# Substitutions in a minibinder against the UPF0738 protein MJG50_12915

The binder covered an exposed strand of the Bacillaceae UPF0738 protein MJG50_12915, together with neighbouring strands, helices and loops rich in tyrosine, amide and acidic side chains.

Target sequence: MQKHIEINNFQLLNDKLMLEGNCSNISTDSLKASGQMLVDSDSYAFIYKLENEQEYIYVRLTIELWTALKNVINNRLPVVLQLNGLKIELENIIEELTYLISNIEGNANYGEEMVAKVEEAFL

Starting binder, 63 residues: MKTKAEKRAERIADNFIDFADGEFYEAEDNPDEYVLKKDGIQVIFNKDELKEGLKVLLKQLNQ

Modelled complex:
Amino acid sequence: MQKHIEINNFQLLNDKLMLEGNCSNISTDSLKASGQMLVDSDSYAFIYKLENEQEYIYVRLTIELWTALKNVINNRLPVVLQLNGLKIELENIIEELTYLISNIEGNANYGEEMVAKVEEAFL
Amino acid sequence: MKTKAEKRAERIADNFIDFADGEFYEAEDNPDEYVLKKDGIQVIFNKDELKEGLKVLLKQLNQ
């Protein structure tokens, strides 16, 4: 069963985007950013993969975050995920997100609603 | 330093391993595009990207 982290709060600062997630069932030992992203077109989310020695953990970046993510791209801001006392920079997120946006743009294979939502938020 | 295309090929190779128990099919509306999907999460890539990803995967299996 795939483990997920939901973002329950975020703050766009002048120098970074801070994300707050919950990890009560996830070991934070050796937890690090993978630098890879995926798309969940059924639930309108971008996925950032974290990893530890055992598995990937999916950080879900749902629609309410997309305006902040556009600012991240435009201003080239780092994104930092806070999990209780642990902070992880989501490295490579601008490159990955930019690729996914261009891959989704005009591509009906992602579903018309997903395409429309991405185009509205990022383009 | 790796190019964007090389990084993409490595990610496609990783995705085949991660999604091995998922679905893989040719996209309905774009016959040269392919979908790798599991639990609503998907990666879509064209034929050239697929070929480069499979080359990376084959190299990994031969090591």

All structures and outcomes were predicted by computation, and none was measured. Each candidate was made from the incumbent, the best design so far, and its substitutions were carried forward only where stated. Residues belong to the binder unless marked as the target's.

## Arg11→Phe

Arg11, in helix 1, formed a salt bridge with target Glu96, lay against target Gln36 and hydrogen-bonded to the backbone of target Gly35. For this variant, predicted affinity declined. The binder could not be placed reliably, perhaps because phenylalanine offered these partners no polar group.

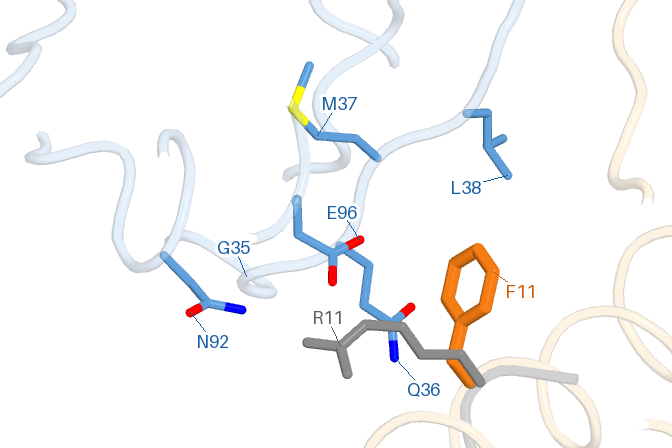
Arg11→Phe near target Gly35, Gln36 and Glu96, with the old side chain gray, the new one orange and target residues blue. Throughout, dashed lines are the polar contacts of just the one model drawn; the text goes by what most predictions agree on, which may be fewer bonds.

## Asn15→Arg/Ile44→Leu

Asn15, in helix 1, grazed target Leu38 and Lys49, while Ile44, in strand 3, rested on target Asn109 and Tyr110. There was reason to expect weaker binding from this pair. The modelled arrangement was uncertain. Arginine may have repelled target Lys49, or leucine may have suited the strand less than β-branched isoleucine.

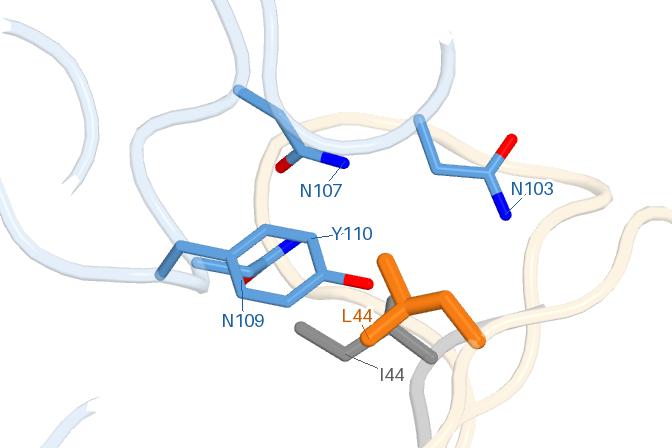
Ile44→Leu with target Asn103, Asn109 and Tyr110.

## Gly40→Asn/Ile41→Lys

Loop residue Gly40 skirted target residues Val39 to Asp42, and Ile41, in strand 3, nestled against target Leu38, Asp40 and Tyr58. With both substitutions in place, predicted binding fell. No dependable complex emerged. Placing a charge on this partly hydrophobic patch was one plausible cost, and losing glycine's flexibility another.

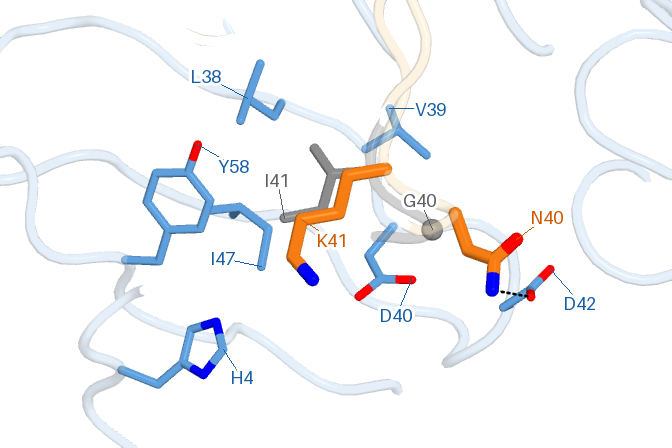
Gly40→Asn/Ile41→Lys with target Leu38, Asp40 and Tyr58.

## Lys37→Tyr

Lys37, in strand 2, had no persistent contact with the target. Against the incumbent, the candidate was computed to be about equivalent and was not kept. Tyrosine brushed target Asp42 and Ile41 gained packing against target Val39, apparently to little effect.

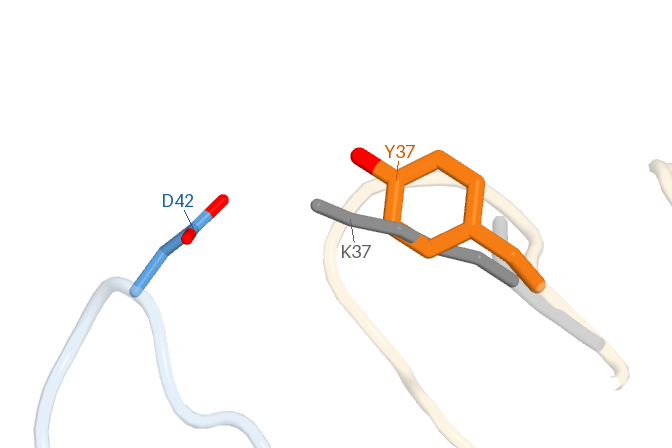
Lys37→Tyr with target Asp42.

## Phe19→Met/Gln42→Lys

Phe19, in helix 1, leaned on target Leu38. Gln42, in strand 3, paired backbones with target Val39, hydrogen-bonded to target Ser41 and lay against target Tyr110. For this variant, predicted affinity improved, and both substitutions were kept.

Lys42 preserved the pairing and hydrogen-bonded to the backbone of target Asn109. Met19 made no lasting contact, and Asp14 lost a hydrogen bond to target Gln36. The new bond may have helped, but the contacts did not clearly explain the gain, and neither substitution was tested alone.

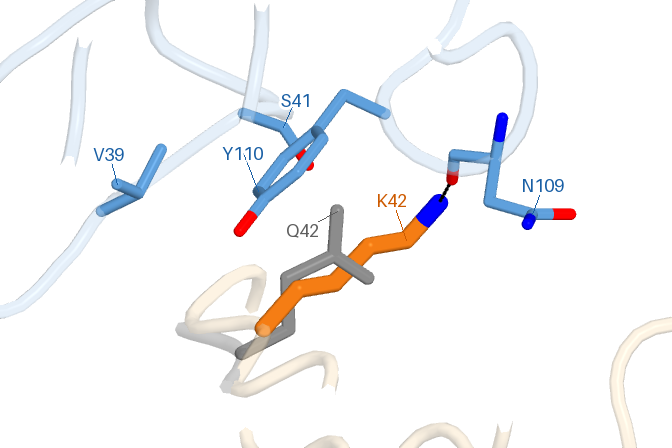
Gln42→Lys with target Val39, Ser41, Asn109 and Tyr110.

## Arg11→Phe

In the new incumbent, Arg11 met target Gln36 and formed a salt bridge with target Glu96. There was reason to expect much weaker binding with phenylalanine. The binder's position was again unresolved, consistent with a need for polarity here.

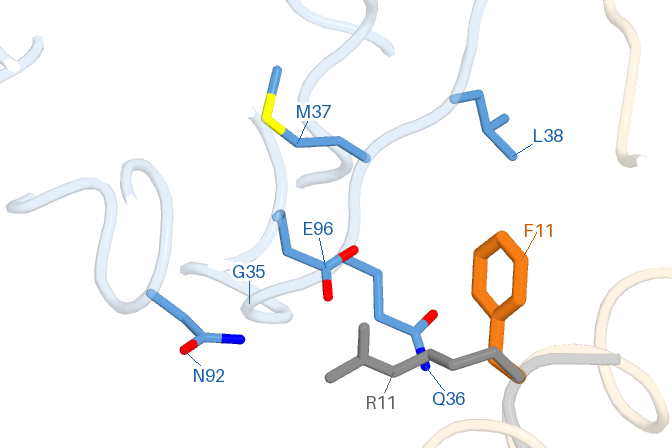
Arg11→Phe with target Gln36 and Glu96.

## Asp14→Met/Gly40→Arg

Asp14, in helix 1, lightly contacted target Gln36 and Tyr56, and Gly40 shared a backbone hydrogen bond with target Ser41. With this pair in place, predicted binding fell sharply. No reliable placement was found. Arginine may have crowded the loop, although methionine could also have contributed.

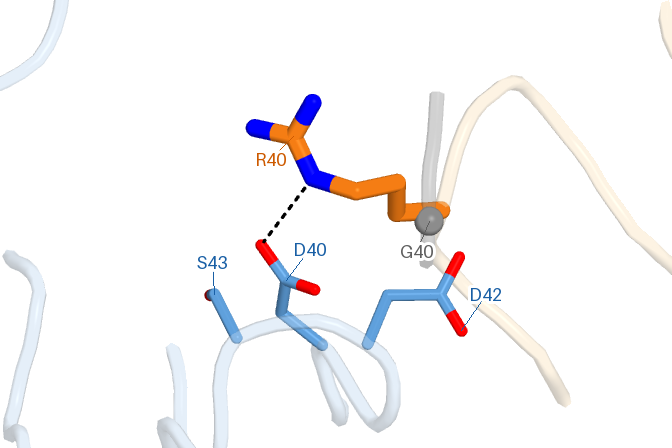
Gly40→Arg with target Asp40, Asp42 and Ser43.

## Ala27→Thr

Loop residue Ala27 just reached target Asn109. Relative to the incumbent, modelled binding was weaker. Threonine pressed against that asparagine, while Glu33 lost its hydrogen bond to target Asn107, suggesting that added bulk disturbed nearby polar contacts.

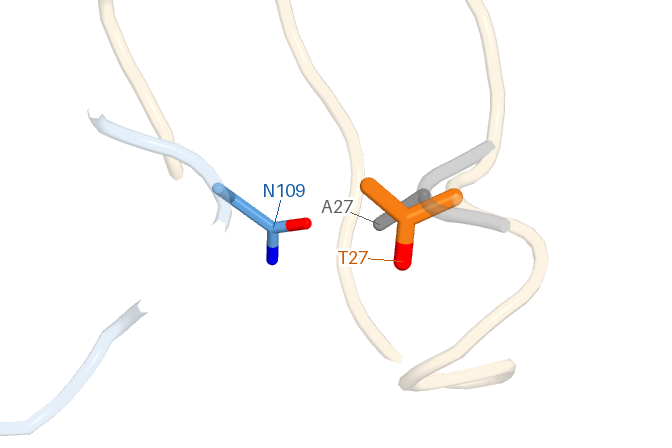
Ala27→Thr with target Asn109.

## Ala27→Asn

The same alanine, at the edge of target Asn109, was changed to asparagine. For this variant, predicted affinity declined. The complex was too uncertain to interpret, but a second setback with a larger residue suggested limited room.

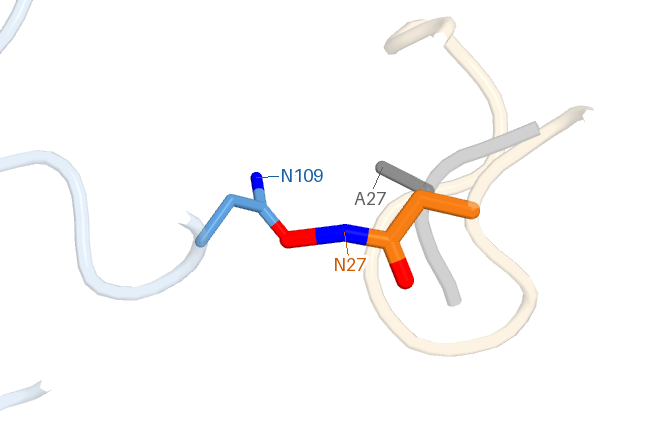
Ala27→Asn with target Asn109.

## Glu33→Gln

Glu33, in strand 2, hydrogen-bonded to target Asn107 and Asn109. There was reason to expect stronger binding with glutamine, which was carried forward. The partners were unchanged, so contacts alone did not explain the gain. A neutral amide, which both donates and accepts hydrogen bonds, may have been easier to bury than a carboxylate.

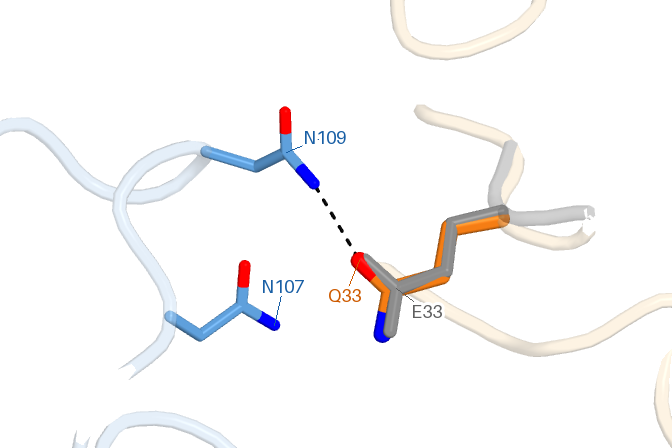
Glu33→Gln with target Asn107 and Asn109.

## Gln33→Leu/Gly40→Tyr

Gln33 bonded to those two target asparagines, and the Gly40 backbone to target Ser41. With both replaced, predicted binding fell steeply. Leucine only skimmed the asparagines. Tyrosine hydrogen-bonded to target His4 and lay against it and target Asp40 and Asp42, while Asp29 gained a bond to target Asn109. These additions apparently could not offset the hydrogen bonds lost at both sites.

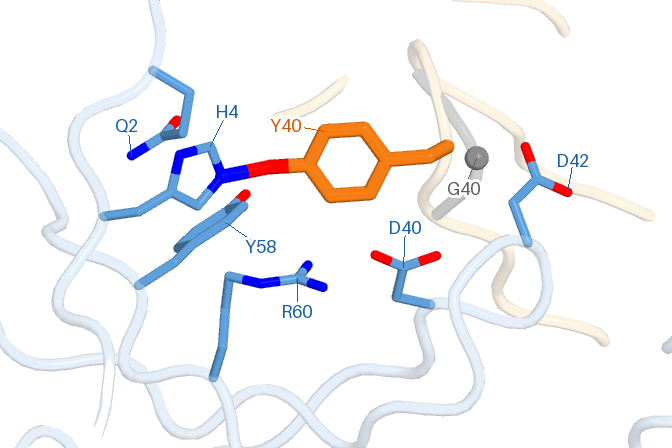
Gly40→Tyr with target His4, Asp40 and Asp42.

## Asn30→Gln/Glu49→Arg

Loop residue Asn30 grazed target Asn109, and Glu49, in helix 2, hydrogen-bonded to target Tyr99. Against the incumbent, computed binding was far weaker. Gln30 brushed target Asn107 and Asn109, Arg49 found no stable partner, and Ile44 lost a backbone hydrogen bond to target Asn103. Arginine's inability to accept a bond from the tyrosine hydroxyl may have contributed.

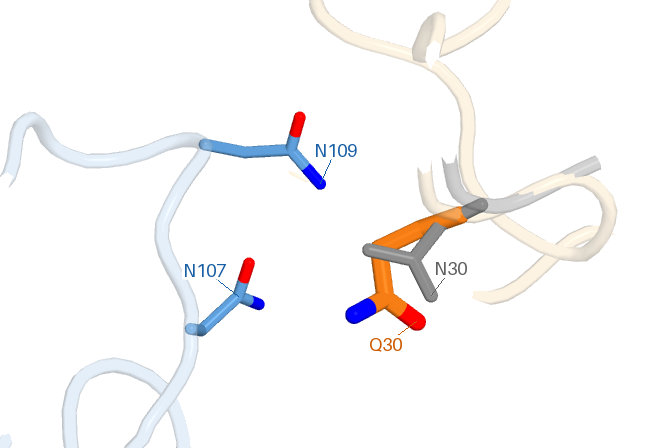
Asn30→Gln with target Asn107 and Asn109.

## Ala27→Gly/Glu49→Gln

Ala27 bordered target Asn109, and Glu49 bonded to target Tyr99. For this variant, predicted affinity improved, making it the incumbent. Gly27 and Gln49 retained those contacts, and the Glu28 backbone gained a hydrogen bond to target Asn109. Glycine may have let the loop settle closer, or removing a charge may have helped; the effects were not separated.

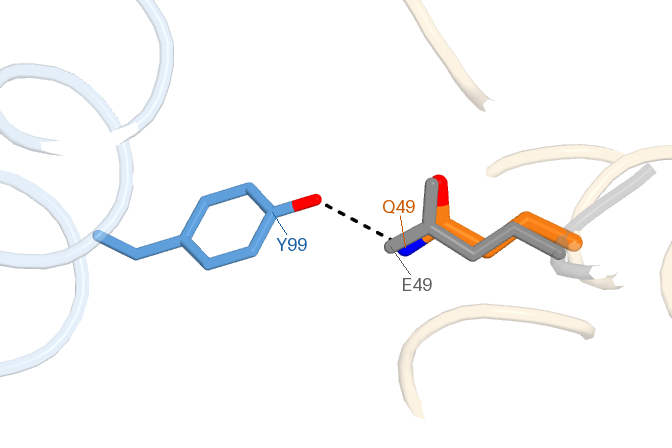
Glu49→Gln with target Tyr99.

## Asn30→Thr/Asp39→Glu

Asn30 now hydrogen-bonded to target Asn107, and loop residue Asp39 lightly touched target Asp40. There was reason to expect neither stronger nor weaker binding, and the incumbent stood. Thr30 bonded to target Asn109 as Glu28 lost its bond there, and Glu39 made no lasting contact. Asp18 and Val35 gained packing against target Tyr56 and Asn109, respectively. Gains and losses plausibly cancelled.

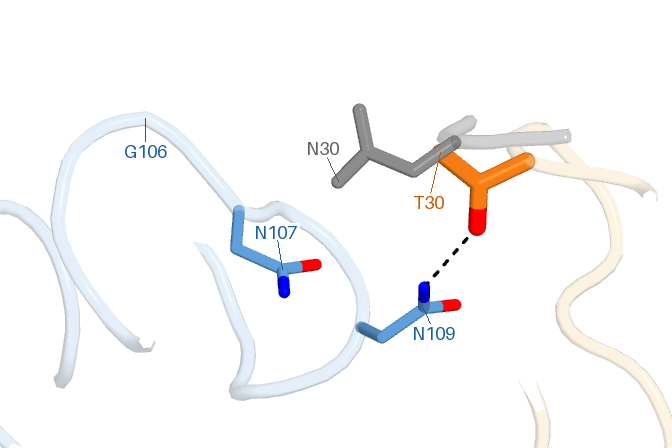
Asn30→Thr with target Gly106, Asn107 and Asn109.

## Val43→Gln

Val43, in strand 3, scarcely reached target Leu38. With glutamine in place, predicted binding fell. Gln43 lay against that leucine and Ile41 gained contact with target Ile47, so the contacts did not explain the decline. Valine may have supported the strand better.

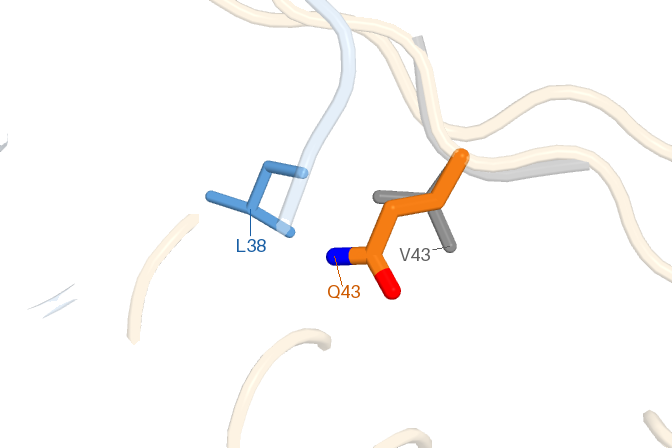
Val43→Gln with target Leu38.

## Asp39→Lys/Gly40→Phe

Asp39 grazed target Asp40, and the Gly40 backbone hydrogen-bonded to target Ser41. Compared with the incumbent, modelled binding was much weaker. Lys39 found no steady partner, Phe40 rested on target Asp42 without the serine bonds, and Lys42 lost packing against target Tyr110, although Asp18 gained contact with target Tyr56. The ring may have displaced the loop and adjoining strand.

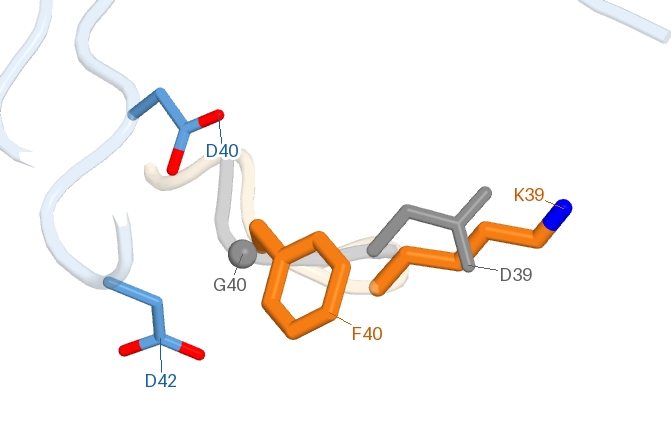
Asp39→Lys/Gly40→Phe with target Asp40 and Asp42.

## Asn30→Glu/Gly40→Tyr

Asn30 bonded to target Asn107, and Gly40 to target Ser41. For this variant, predicted affinity declined. Tyrosine again engaged target His4, Asp40 and Asp42, while Glu30 only skimmed target Gly106, Asn107 and Asn109. Gln33 lost its bond to target Asn109, and Lys42 its packing against target Tyr110. The new contacts seemed a poor exchange for the old.

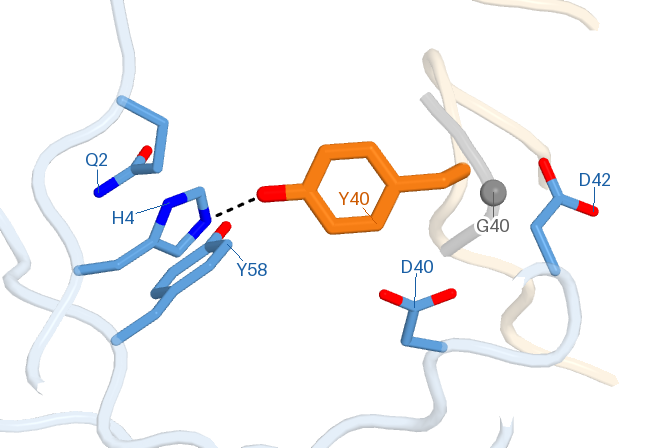
Gly40→Tyr with target His4, Asp40 and Asp42.

## Arg11→Phe

Here Arg11 contacted target Gly35, Gln36 and Glu96, much as at the start. There was reason to expect weaker binding with phenylalanine. The ring settled against target Gln36 and Leu38, but this packing apparently could not replace the polar interactions.

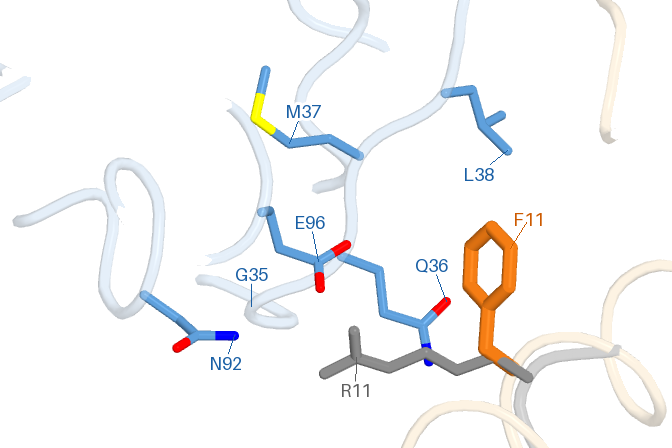
Arg11→Phe with target Gln36, Leu38 and Glu96.

## Arg11→Gln

The same arginine, with its bond to target Gly35 and salt bridge to target Glu96, was changed to glutamine. With this substitution in place, predicted binding rose, and it was kept. Gln11 lost the glycine bond but stayed against target Gln36 and hydrogen-bonded to target Glu96. The site therefore seemed to need a hydrogen-bond donor more than a positive charge.

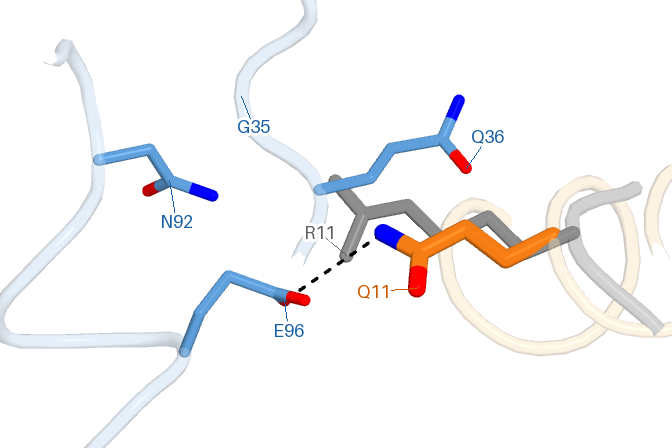
Arg11→Gln with target Gly35, Gln36 and Glu96.

## Final design: Arg11→Gln/Phe19→Met/Ala27→Gly/Glu33→Gln/Gln42→Lys/Glu49→Gln

The best design carried these six substitutions. Its predicted binding was far better than that of the starting binder, and its interface was modelled with confidence.

Final sequence: MKTKAEKRAEQIADNFIDMADGEFYEGEDNPDQYVLKKDGIKVIFNKDQLKEGLKVLLKQLNQ

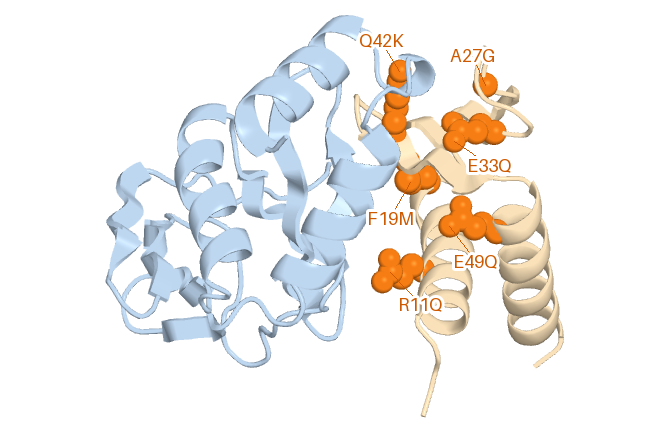
The final complex, with the target pale blue, the binder pale orange and side chains that differ from the start as orange spheres.

The predictions favored an interface built on backbone pairing, from Gly40 to target Ser41 and from Lys42 to target Val39. Branched hydrophobic side chains flanked it, with Ile41 on target Leu38 and Tyr58, and Ile44 on target Asn109 and Tyr110. Along helix 1, Arg8 and Asp14 formed salt bridges with target Glu96 and Lys49, respectively.

Around this core, the predictions favored neutral amides that preserved hydrogen bonding: Gln11 for target Glu96, and Gln33 for target Asn107 and Asn109. Gln49, facing target Tyr99, and the small Gly27 were favored as a pair.

They disfavored phenylalanine at binder position 11, larger residues at 27 and glutamine at 43. Every candidate that replaced Gly40 also fared worse, as did those with Leu33, Lys41 or Arg49, although each carried a second substitution. Added contacts generally did not improve predicted binding when existing hydrogen bonds were lost in exchange.